The starting design is an antibody Fv modelled against a bacterial RNA-binding S4 domain-containing protein. Its light chain lies along a target helix and the neighbouring loops, while its heavy chain reaches an adjacent patch. The structures and effects described here all come from computation, and real binding may differ.

Target: MMDIPIRDEVIRLGQFLKLANLIDSGSEAKAVIADGSVQVNGEVETRRGRQLRVDDVVTVGGQSARVIAE

Starting design: VH: EVQLVESGGGLVKPGGSLRLSCAASGFTLDKIPTHWVRQTPEKRLEWVATISGVDGSTYFPDSVKGRFTISRDNAKNSLYLQMNSLRAEDTAVYYCARPYYQYVGGGVRLTDVWGQGTTVTVSS VL: DIVMTQTPLSLSVTPGQPASISCKSSQRPKYKVFSRMLNWYLQKPGQSPQLLIYYISNRASGVPDRFSGSGSGTDFTLKISRVEAEDVGVYYCMQQLPGQLTFGGGTKVEIK

A model of the two together, with the target as the first chain:
Amino acid sequence: MMDIPIRDEVIRLGQFLKLANLIDSGSEAKAVIADGSVQVNGEVETRRGRQLRVDDVVTVGGQSARVIAE
Amino acid sequence: EVQLVESGGGLVKPGGSLRLSCAASGFTLDKIPTHWVRQTPEKRLEWVATISGVDGSTYFPDSVKGRFTISRDNAKNSLYLQMNSLRAEDTAVYYCARPYYQYVGGGVRLTDVWGQGTTVTVSS
Amino acid sequence: DIVMTQTPLSLSVTPGQPASISCKSSQRPKYKVFSRMLNWYLQKPGQSPQLLIYYISNRASGVPDRFSGSGSGTDFTLKISRVEAEDVGVYYCMQQLPGQLTFGGGTKVEIK
Repeated sequence: MMDIPIRDEVIRLGQFLKLANLIDSGSEAKAVIADGSVQVNGEVETRRGRQLRVDDVVTVGGQSARVIAE
Repeated sequence: EVQLVESGGGLVKPGGSLRLSCAASGFTLDKIPTHWVRQTPEKRLEWVATISGVDGSTYFPDSVKGRFTISRDNAKNSLYLQMNSLRAEDTAVYYCARPYYQYVGGGVRLTDVWGQGTTVTVSS
Repeated sequence: DIVMTQTPLSLSVTPGQPASISCKSSQRPKYKVFSRMLNWYLQKPGQSPQLLIYYISNRASGVPDRFSGSGSGTDFTLKISRVEAEDVGVYYCMQQLPGQLTFGGGTKVEIK
């Protein structure tokens, strides 16, 4: 599992997927989330704008990334 | 226990209709996409229909588009496949299936679920 | 449309010997995440398909470590390091795409 530092208190799911290099573009984020392929903390997340905080874990495509503080 | 149970298969003449049901237990259908997949007598697996858990959008391959519809009844936690204008090539075992990764926090746990299938035979 | 081609169509294997199954897609998925969403299934005689490998190389729960998956882009491989009697059945690759699934044609594995 990758630990991905964020600068602010929160990051939006779509931005985090790109930051963590789990996707290449915002249009990919939209497609993947709409497909139901993205989980946050083991639950399917349907909102690209979902706010993530330290210790949240995002899973997609068999890869996981955890939000950590910078 | 996570389960999917298909029902409603049978013998039907070409041009006929049939409605398949898939009852889910141990999870709710409204969060993740669920699929119908059929297995032909030649043992090919063919995707037949998807309903998205996110917005309920439906998707079909060209081979069944316009003839089949998929729906979900959240109150009954059930998935349906309405098959119209049936053809001999629609003869198959029909599975409902859910590929899903349920859990991350101690390693990835995959809860891929297939039912036992229901047989549809389209014959004169 | 993406077409998944499996080779060989069948294998007859001496117990304890390795087996290798290829799955090739006709083109890459548009998005990076979906190009990793390549699964392998085993259908044992008289049973429903069961997940063996998810997302190219990850073994499903309870799957022995003699099974391994690899590949990238359009070329994927399932390997069984030592085939056992319980491994008999039909193997399928499956590519998940936005709103659809695409299966390979299957590879039947038998014991000699």

Numbering runs sequentially along each chain, and binder residues are labelled heavy or light. In CDR-L1, light Y31, V33 and F34 rest against the helix, between them covering target S27, E28, A31, V32 and D35. Light K32 forms a salt bridge with target D24, and light R36 hydrogen-bonds to target Q63. Light Y55 lies over target G61 and G62, and the backbone of light G99 bonds to target D35. Heavy K31 pairs with target E43, heavy I32 meets target V44, heavy V54 sits against target A34 and T46, and heavy V104 touches target T59.

Step 1. After light V33T, the binder is predicted to hold on to the target far more tightly than the starting design does. The valine lies against target V32 and V60, with its backbone bonded to target E28. Threonine is nearly the same shape but swaps a methyl for a hydroxyl. It keeps the backbone bond and adds a side-chain hydrogen bond to E28, which plausibly explains the gain. Elsewhere, light F34 picks up target A31, while the heavy V104 and light G99 contacts drop away. This becomes the incumbent, the best design so far and the base for further replacements.

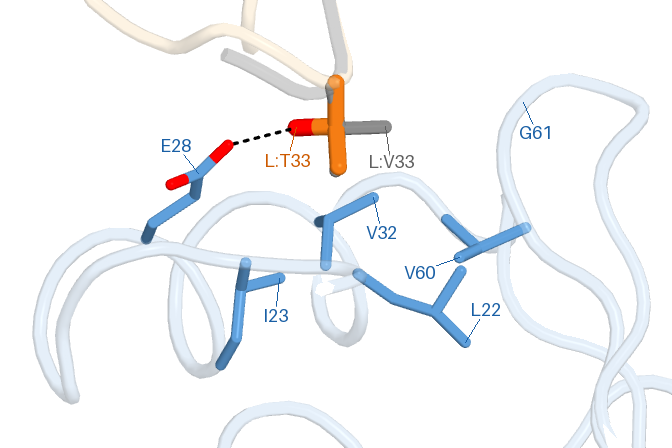
Light V33T, with the old side chain in gray, the new one in orange, and target residues including E28, V32 and V60 in blue. In every panel, a dashed line is a polar contact in that particular model; the text follows the consensus of the predictions, so the two can differ.

Step 2. If light F34H + R36S is made, the prediction is that the binder will bind the target much worse. Light F34 covers target A31, V32 and D35 on the helix, and light R36 reaches target Q63. Histidine is more polar than phenylalanine and serine much shorter than arginine, so either could undermine the fit. The variant cannot be placed reliably on the target, leaving no new contacts to inspect.

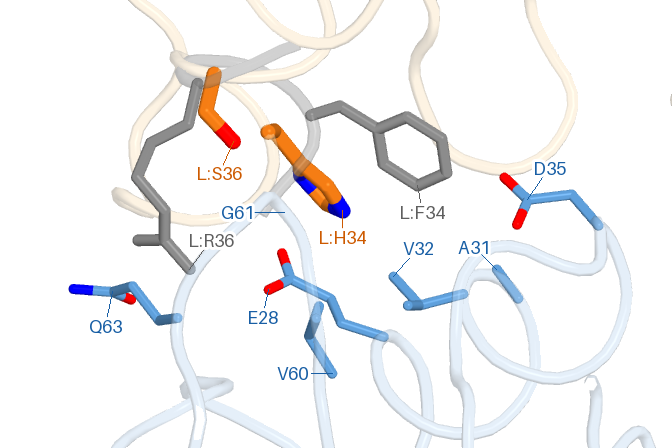
Light F34H + R36S, with target A31, V32, D35 and Q63.

Step 3. With light M37F in place, predicted binding is weaker than for the incumbent. This CDR-L1 methionine touches target S37. The phenylalanine keeps that contact and adds target V32 and G61, while light P98 gains target A31. The contacts do not explain the loss, a reminder that touching more of the target need not mean fitting it better.

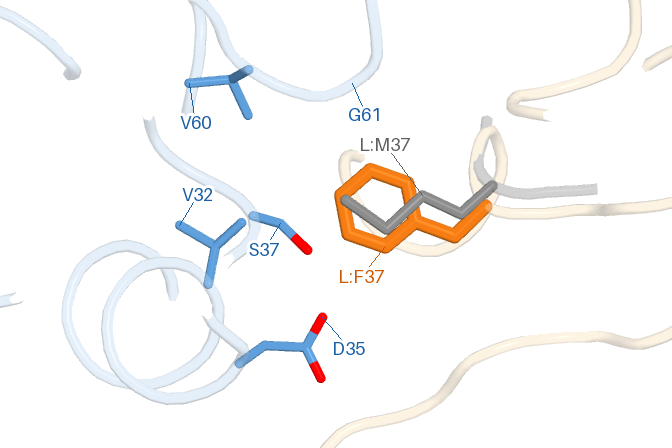
Light M37F, with target V32, S37 and G61.

Step 4. Let's talk about heavy Y101H + light K32E. It is predicted to hurt binding badly. Light K32 bonds to target N21, runs along L22 and I23, and pairs with D24. Glutamate only grazes target D24 and E28, as one might expect of an acid placed among acids. In CDR-H3, heavy Y101 lies on target Q39 and V44, whereas histidine bonds to the backbone of target G36. The charge reversal is a natural suspect, but its effect is not isolated.

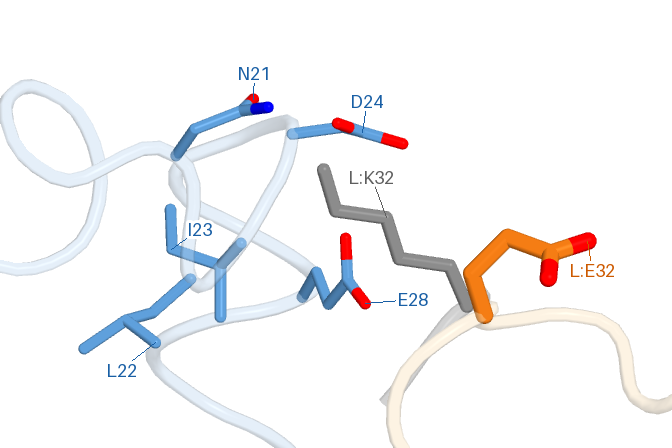
Light K32E, with target N21, L22, I23, D24 and E28.

Step 5. If light F34H + R36N is made, binding is expected to be far poorer. Asparagine offers an amide for hydrogen bonding, but lacks the reach that takes arginine to target Q63, and the phenylalanine on the helix is again gone. No dependable binding arrangement emerges. Both this pair and step 2 remove the same two side chains, so their contributions remain entangled.

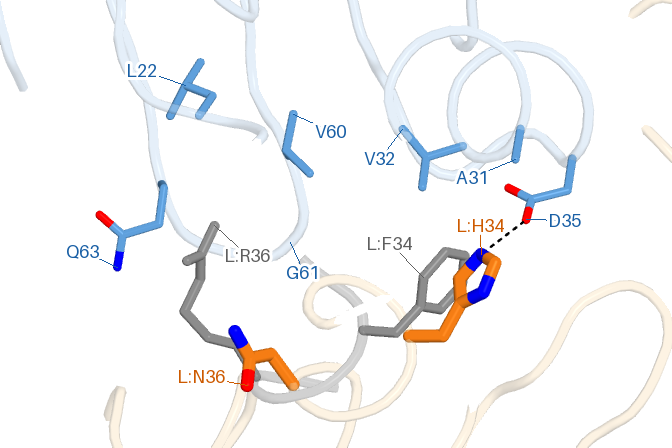
Light F34H + R36N, with target A31, V32, D35 and Q63.

Step 6. Bottom line on heavy Y101A + light P98E: much poorer predicted binding. Alanine removes the ring that covers target Q39 and V44. Light P98, in CDR-L3, just brushes target D35, so glutamate could bring like charges together while also loosening the loop. Both ideas are inferences, since the model finds no convincing complex.

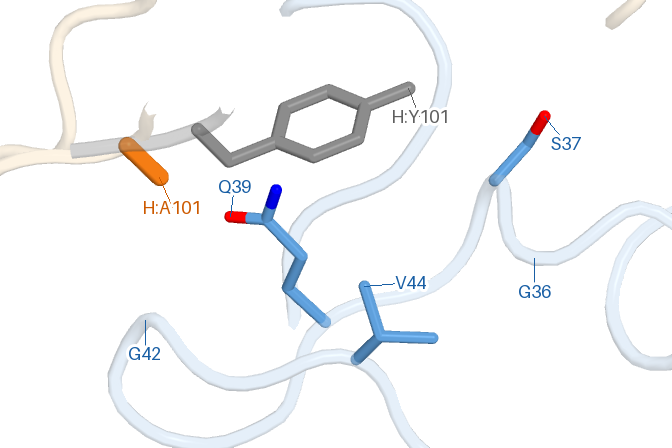
Heavy Y101A, with target G36, Q39 and V44.

Step 7. After light Y31L, the binder is predicted to hold on far more loosely than the incumbent does. The tyrosine spreads across target S27, E28 and A31, and with leucine the binder's placement becomes uncertain. Here a single replacement is responsible. Hydrophobic character alone seems insufficient, and this face of the helix probably prefers tyrosine's broad, flat ring, perhaps with its hydroxyl too.

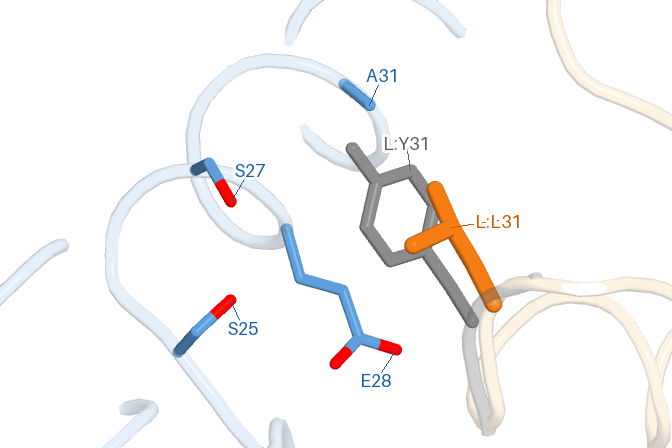
Light Y31L, with target S25, S27, E28 and A31.

Step 8. If heavy I32V + light Q96R is made, the model says the binder will bind better. Light Q96, in CDR-L3, hydrogen-bonds to target D35 and S37. Arginine forms a salt bridge with D35 and bonds to its backbone, giving that acid a partner of opposite charge. Heavy V32, one carbon smaller than isoleucine, still meets target V44. Light Y31 also gains a hydrogen bond to target S27, while heavy S52 loses one to target A34. The salt bridge is an appealing explanation, though neither replacement is tested alone. Both pass into the new incumbent.

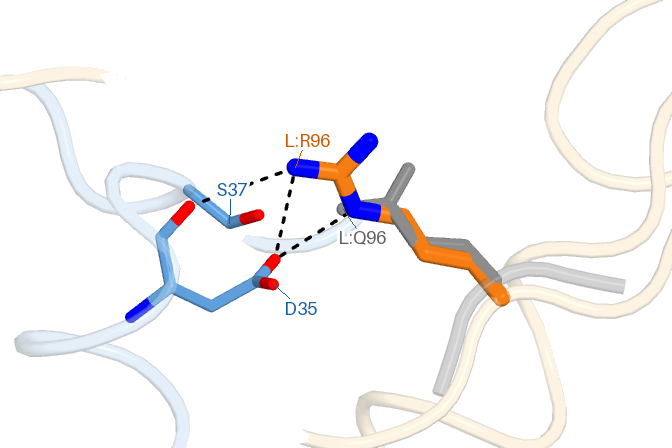
Light Q96R, with target D35 and S37.

Step 9. With heavy Y103G + light R96D in place, computed binding is much weaker than for the incumbent. Glycine strips away the CDR-H3 ring resting on target N41 and G42, and makes the backbone more flexible. Aspartate puts a negative charge where arginine pairs with target D35. Either could be costly, and the complex is too uncertain to say more.

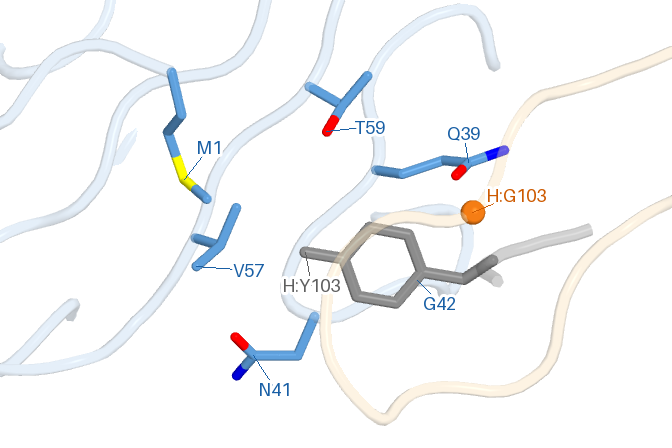
Heavy Y103G, with target Q39, N41, G42 and T59.

Step 10. Let's talk about light M37F on the current incumbent. It leaves predicted binding essentially unchanged. The methionine now only skims target V32, D35, S37 and G61, and phenylalanine settles against the latter two. Light R96 gains a bond to target S37, while light T33 loses its packing against target E28. These may offset each other, and the contrast with step 3 suggests that a replacement's cost depends on its surroundings. The incumbent keeps methionine.

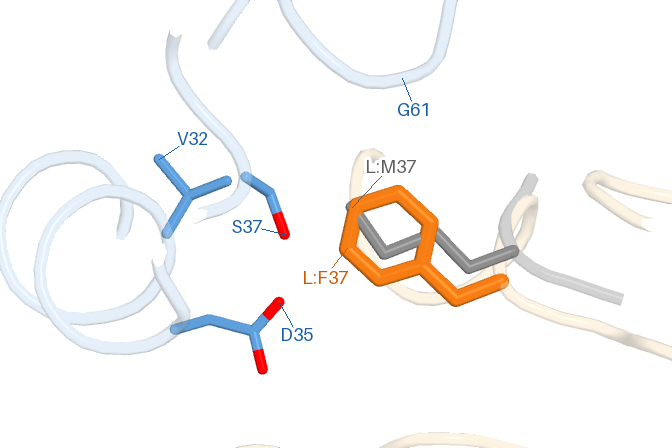
Light M37F, with target V32, D35, S37 and G61.

Step 11. If heavy V54H + Y101H is made, modelled binding is likely to be far poorer. In CDR-H2, heavy V54 touches target A34 and T46, but histidine retains only T46. Heavy H101 gives up the tyrosine's contact with target Q39 and finds no lasting substitute. Heavy Y103 also leaves target G42, and heavy V108 leaves target T59. The heavy chain's packing seems to thin out broadly, which a new bond from light R36 to the target G61 backbone does not make up for.

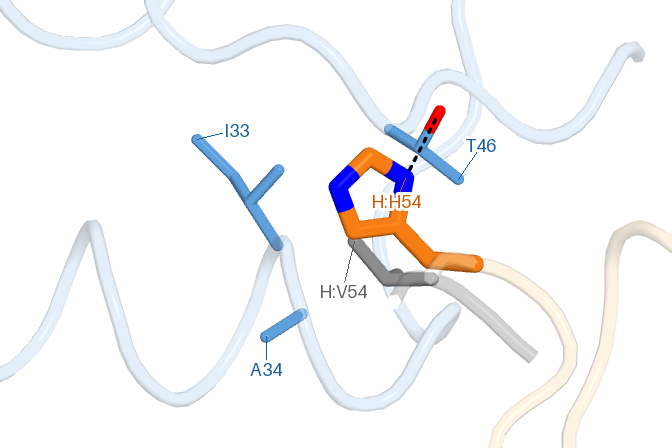
Heavy V54H, with target I33, A34 and T46.

Step 12. Bottom line on light K32T + T33N: a large drop in predicted binding. Threonine has neither the length nor the charge that lets light K32 span target N21 through D24. Next door, asparagine replaces the compact, branched side chain that bonds to target E28 and touches target V32. The model settles on no trustworthy orientation, so the damage cannot be divided between them.

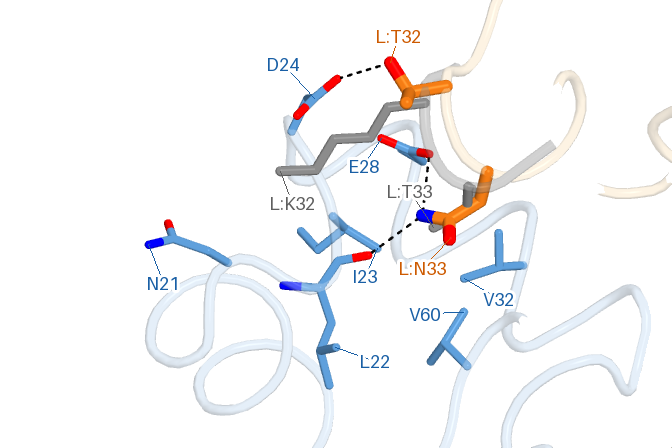
Light K32T + T33N, with target N21, D24, E28 and V32.

Step 13. After light M37F + R96A, the binder is expected to hold on far more loosely than the incumbent does. The new contacts cannot be read with any confidence, but step 10 supplies a control, because light M37F alone is about neutral on this same incumbent. That points to the loss of light R96, with its salt bridge and backbone bond to target D35, although the two replacements could also interact.

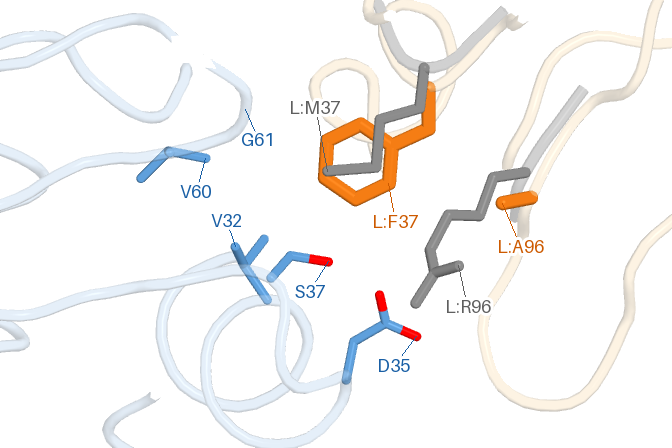
Light M37F + R96A, with target V32, D35, S37 and G61.

Step 14. If light T33N + Y55F is made, the binder is predicted to bind worse. Asparagine keeps the hydrogen bonds to target E28 and adds one to the backbone of target L22, but no longer packs against E28. In CDR-L2, removing the hydroxyl of light Y55 preserves contact with target G61 and forfeits G62. Heavy Y101 also slips off target Q39, while heavy Y103 gains target T59. Close fit may matter more here than an extra hydrogen bond.

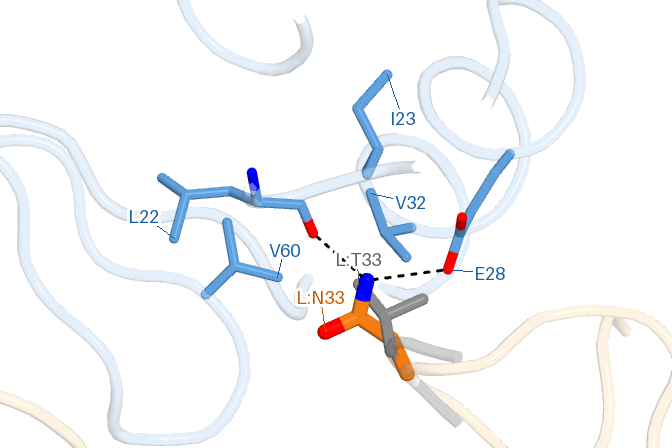
Light T33N, with target L22, E28 and V32.

Step 15. With heavy V108H + light Y31D in place, modelled binding is far weaker than for the incumbent. Heavy V108, in CDR-H3, nestles against target Q39 and T59, whereas histidine makes no consistent contact. Light D31 loses the tyrosine's hold on target S27 and A31 and brings a negative charge close to target E28. Lost packing and repulsion probably both contribute.

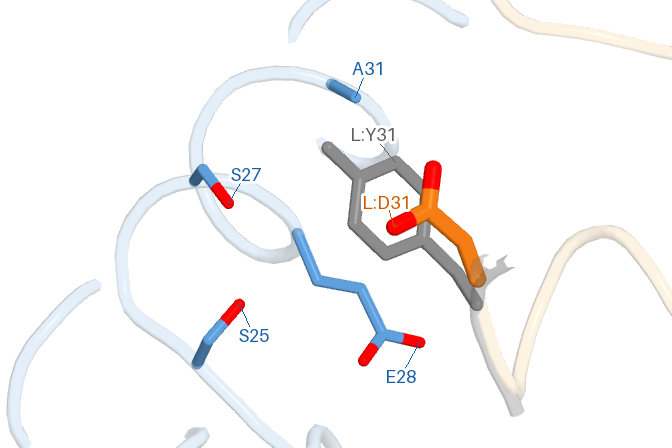
Light Y31D, with target S27, E28 and A31.

Step 16. Let's talk about heavy K31L + light F34R. It hurts computed binding severely. In the incumbent, heavy K31 of CDR-H1 leans on target T46, and light F34 covers target A31, V32 and D35. Arginine might in principle pair with D35, but it is probably a poor cover for the nonpolar A31 and V32. No well-defined complex results, and a cost from the leucine cannot be excluded.

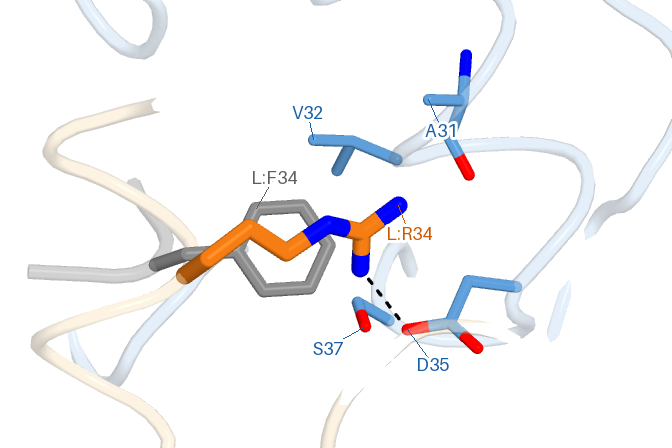
Light F34R, with target A31, V32, D35 and S37.

Step 17. If heavy T34S + G107V is made, binding is expected to be better. Neither position, in CDR-H1 and CDR-H3 respectively, keeps up a contact with the target before or after, so contacts offer no explanation. Valine restricts the backbone more than glycine does and might steady the loop, but that is speculation, and the serine could matter as much. Both replacements are kept.

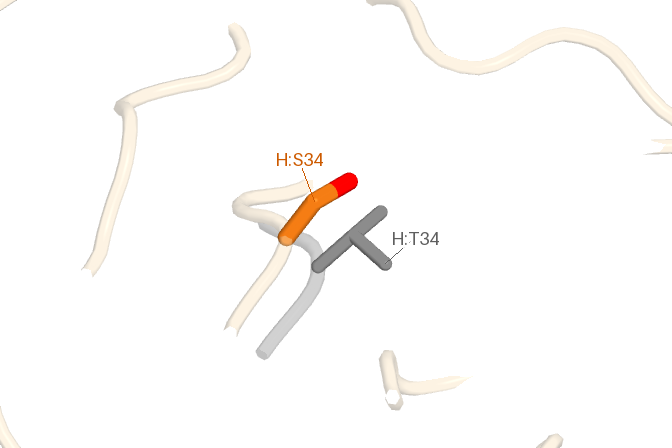
Heavy T34S, with no target residue near enough to be drawn.

The best design overall carries heavy I32V + T34S + G107V and light V33T + Q96R. It is predicted to bind far better than the start, and its interface is modelled with confidence.

Final design: VH: EVQLVESGGGLVKPGGSLRLSCAASGFTLDKVPSHWVRQTPEKRLEWVATISGVDGSTYFPDSVKGRFTISRDNAKNSLYLQMNSLRAEDTAVYYCARPYYQYVGGVVRLTDVWGQGTTVTVSS VL: DIVMTQTPLSLSVTPGQPASISCKSSQRPKYKTFSRMLNWYLQKPGQSPQLLIYYISNRASGVPDRFSGSGSGTDFTLKISRVEAEDVGVYYCMQRLPGQLTFGGGTKVEIK

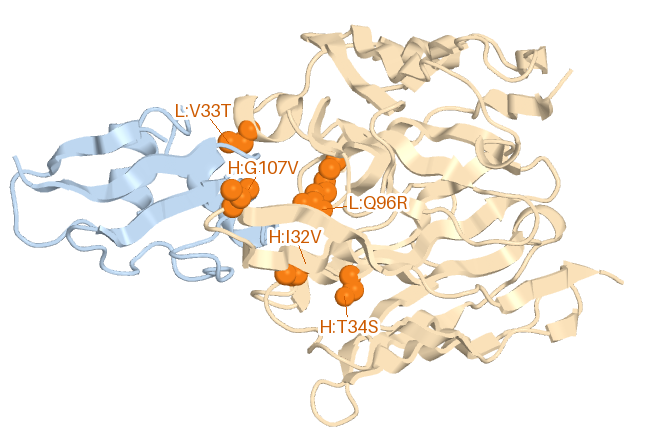
The whole final complex, with the target in pale blue, the binder in pale orange, and side chains that differ from the start as orange spheres.

The predictions favor a binder whose CDR-L1 fits closely along the target helix. That means aromatic rings at light 31 and 34, over target S27, A31 and V32, and a small hydrogen-bonding threonine at light 33 for target E28. They also favor long, positive side chains facing the target's acids, with light K32 at D24 and light R96 at D35. Light R36 and Y55 cover the target's G61 to Q63 stretch.

On the heavy side, the favored pattern is tyrosines at 101 and 103 over the target's Q39 to V44 stretch, with compact valines at heavy 32, 54 and 108, though this evidence comes from paired replacements. Avoid acidic side chains near target D24, E28 and D35, and be wary of trading the contacting rings or valines for histidine or very small residues. Extra bulk at light 37 brings no predicted benefit. What this target appears to want is snug aromatic and valine packing, with its acidic residues met by positive charge or a well-placed hydroxyl.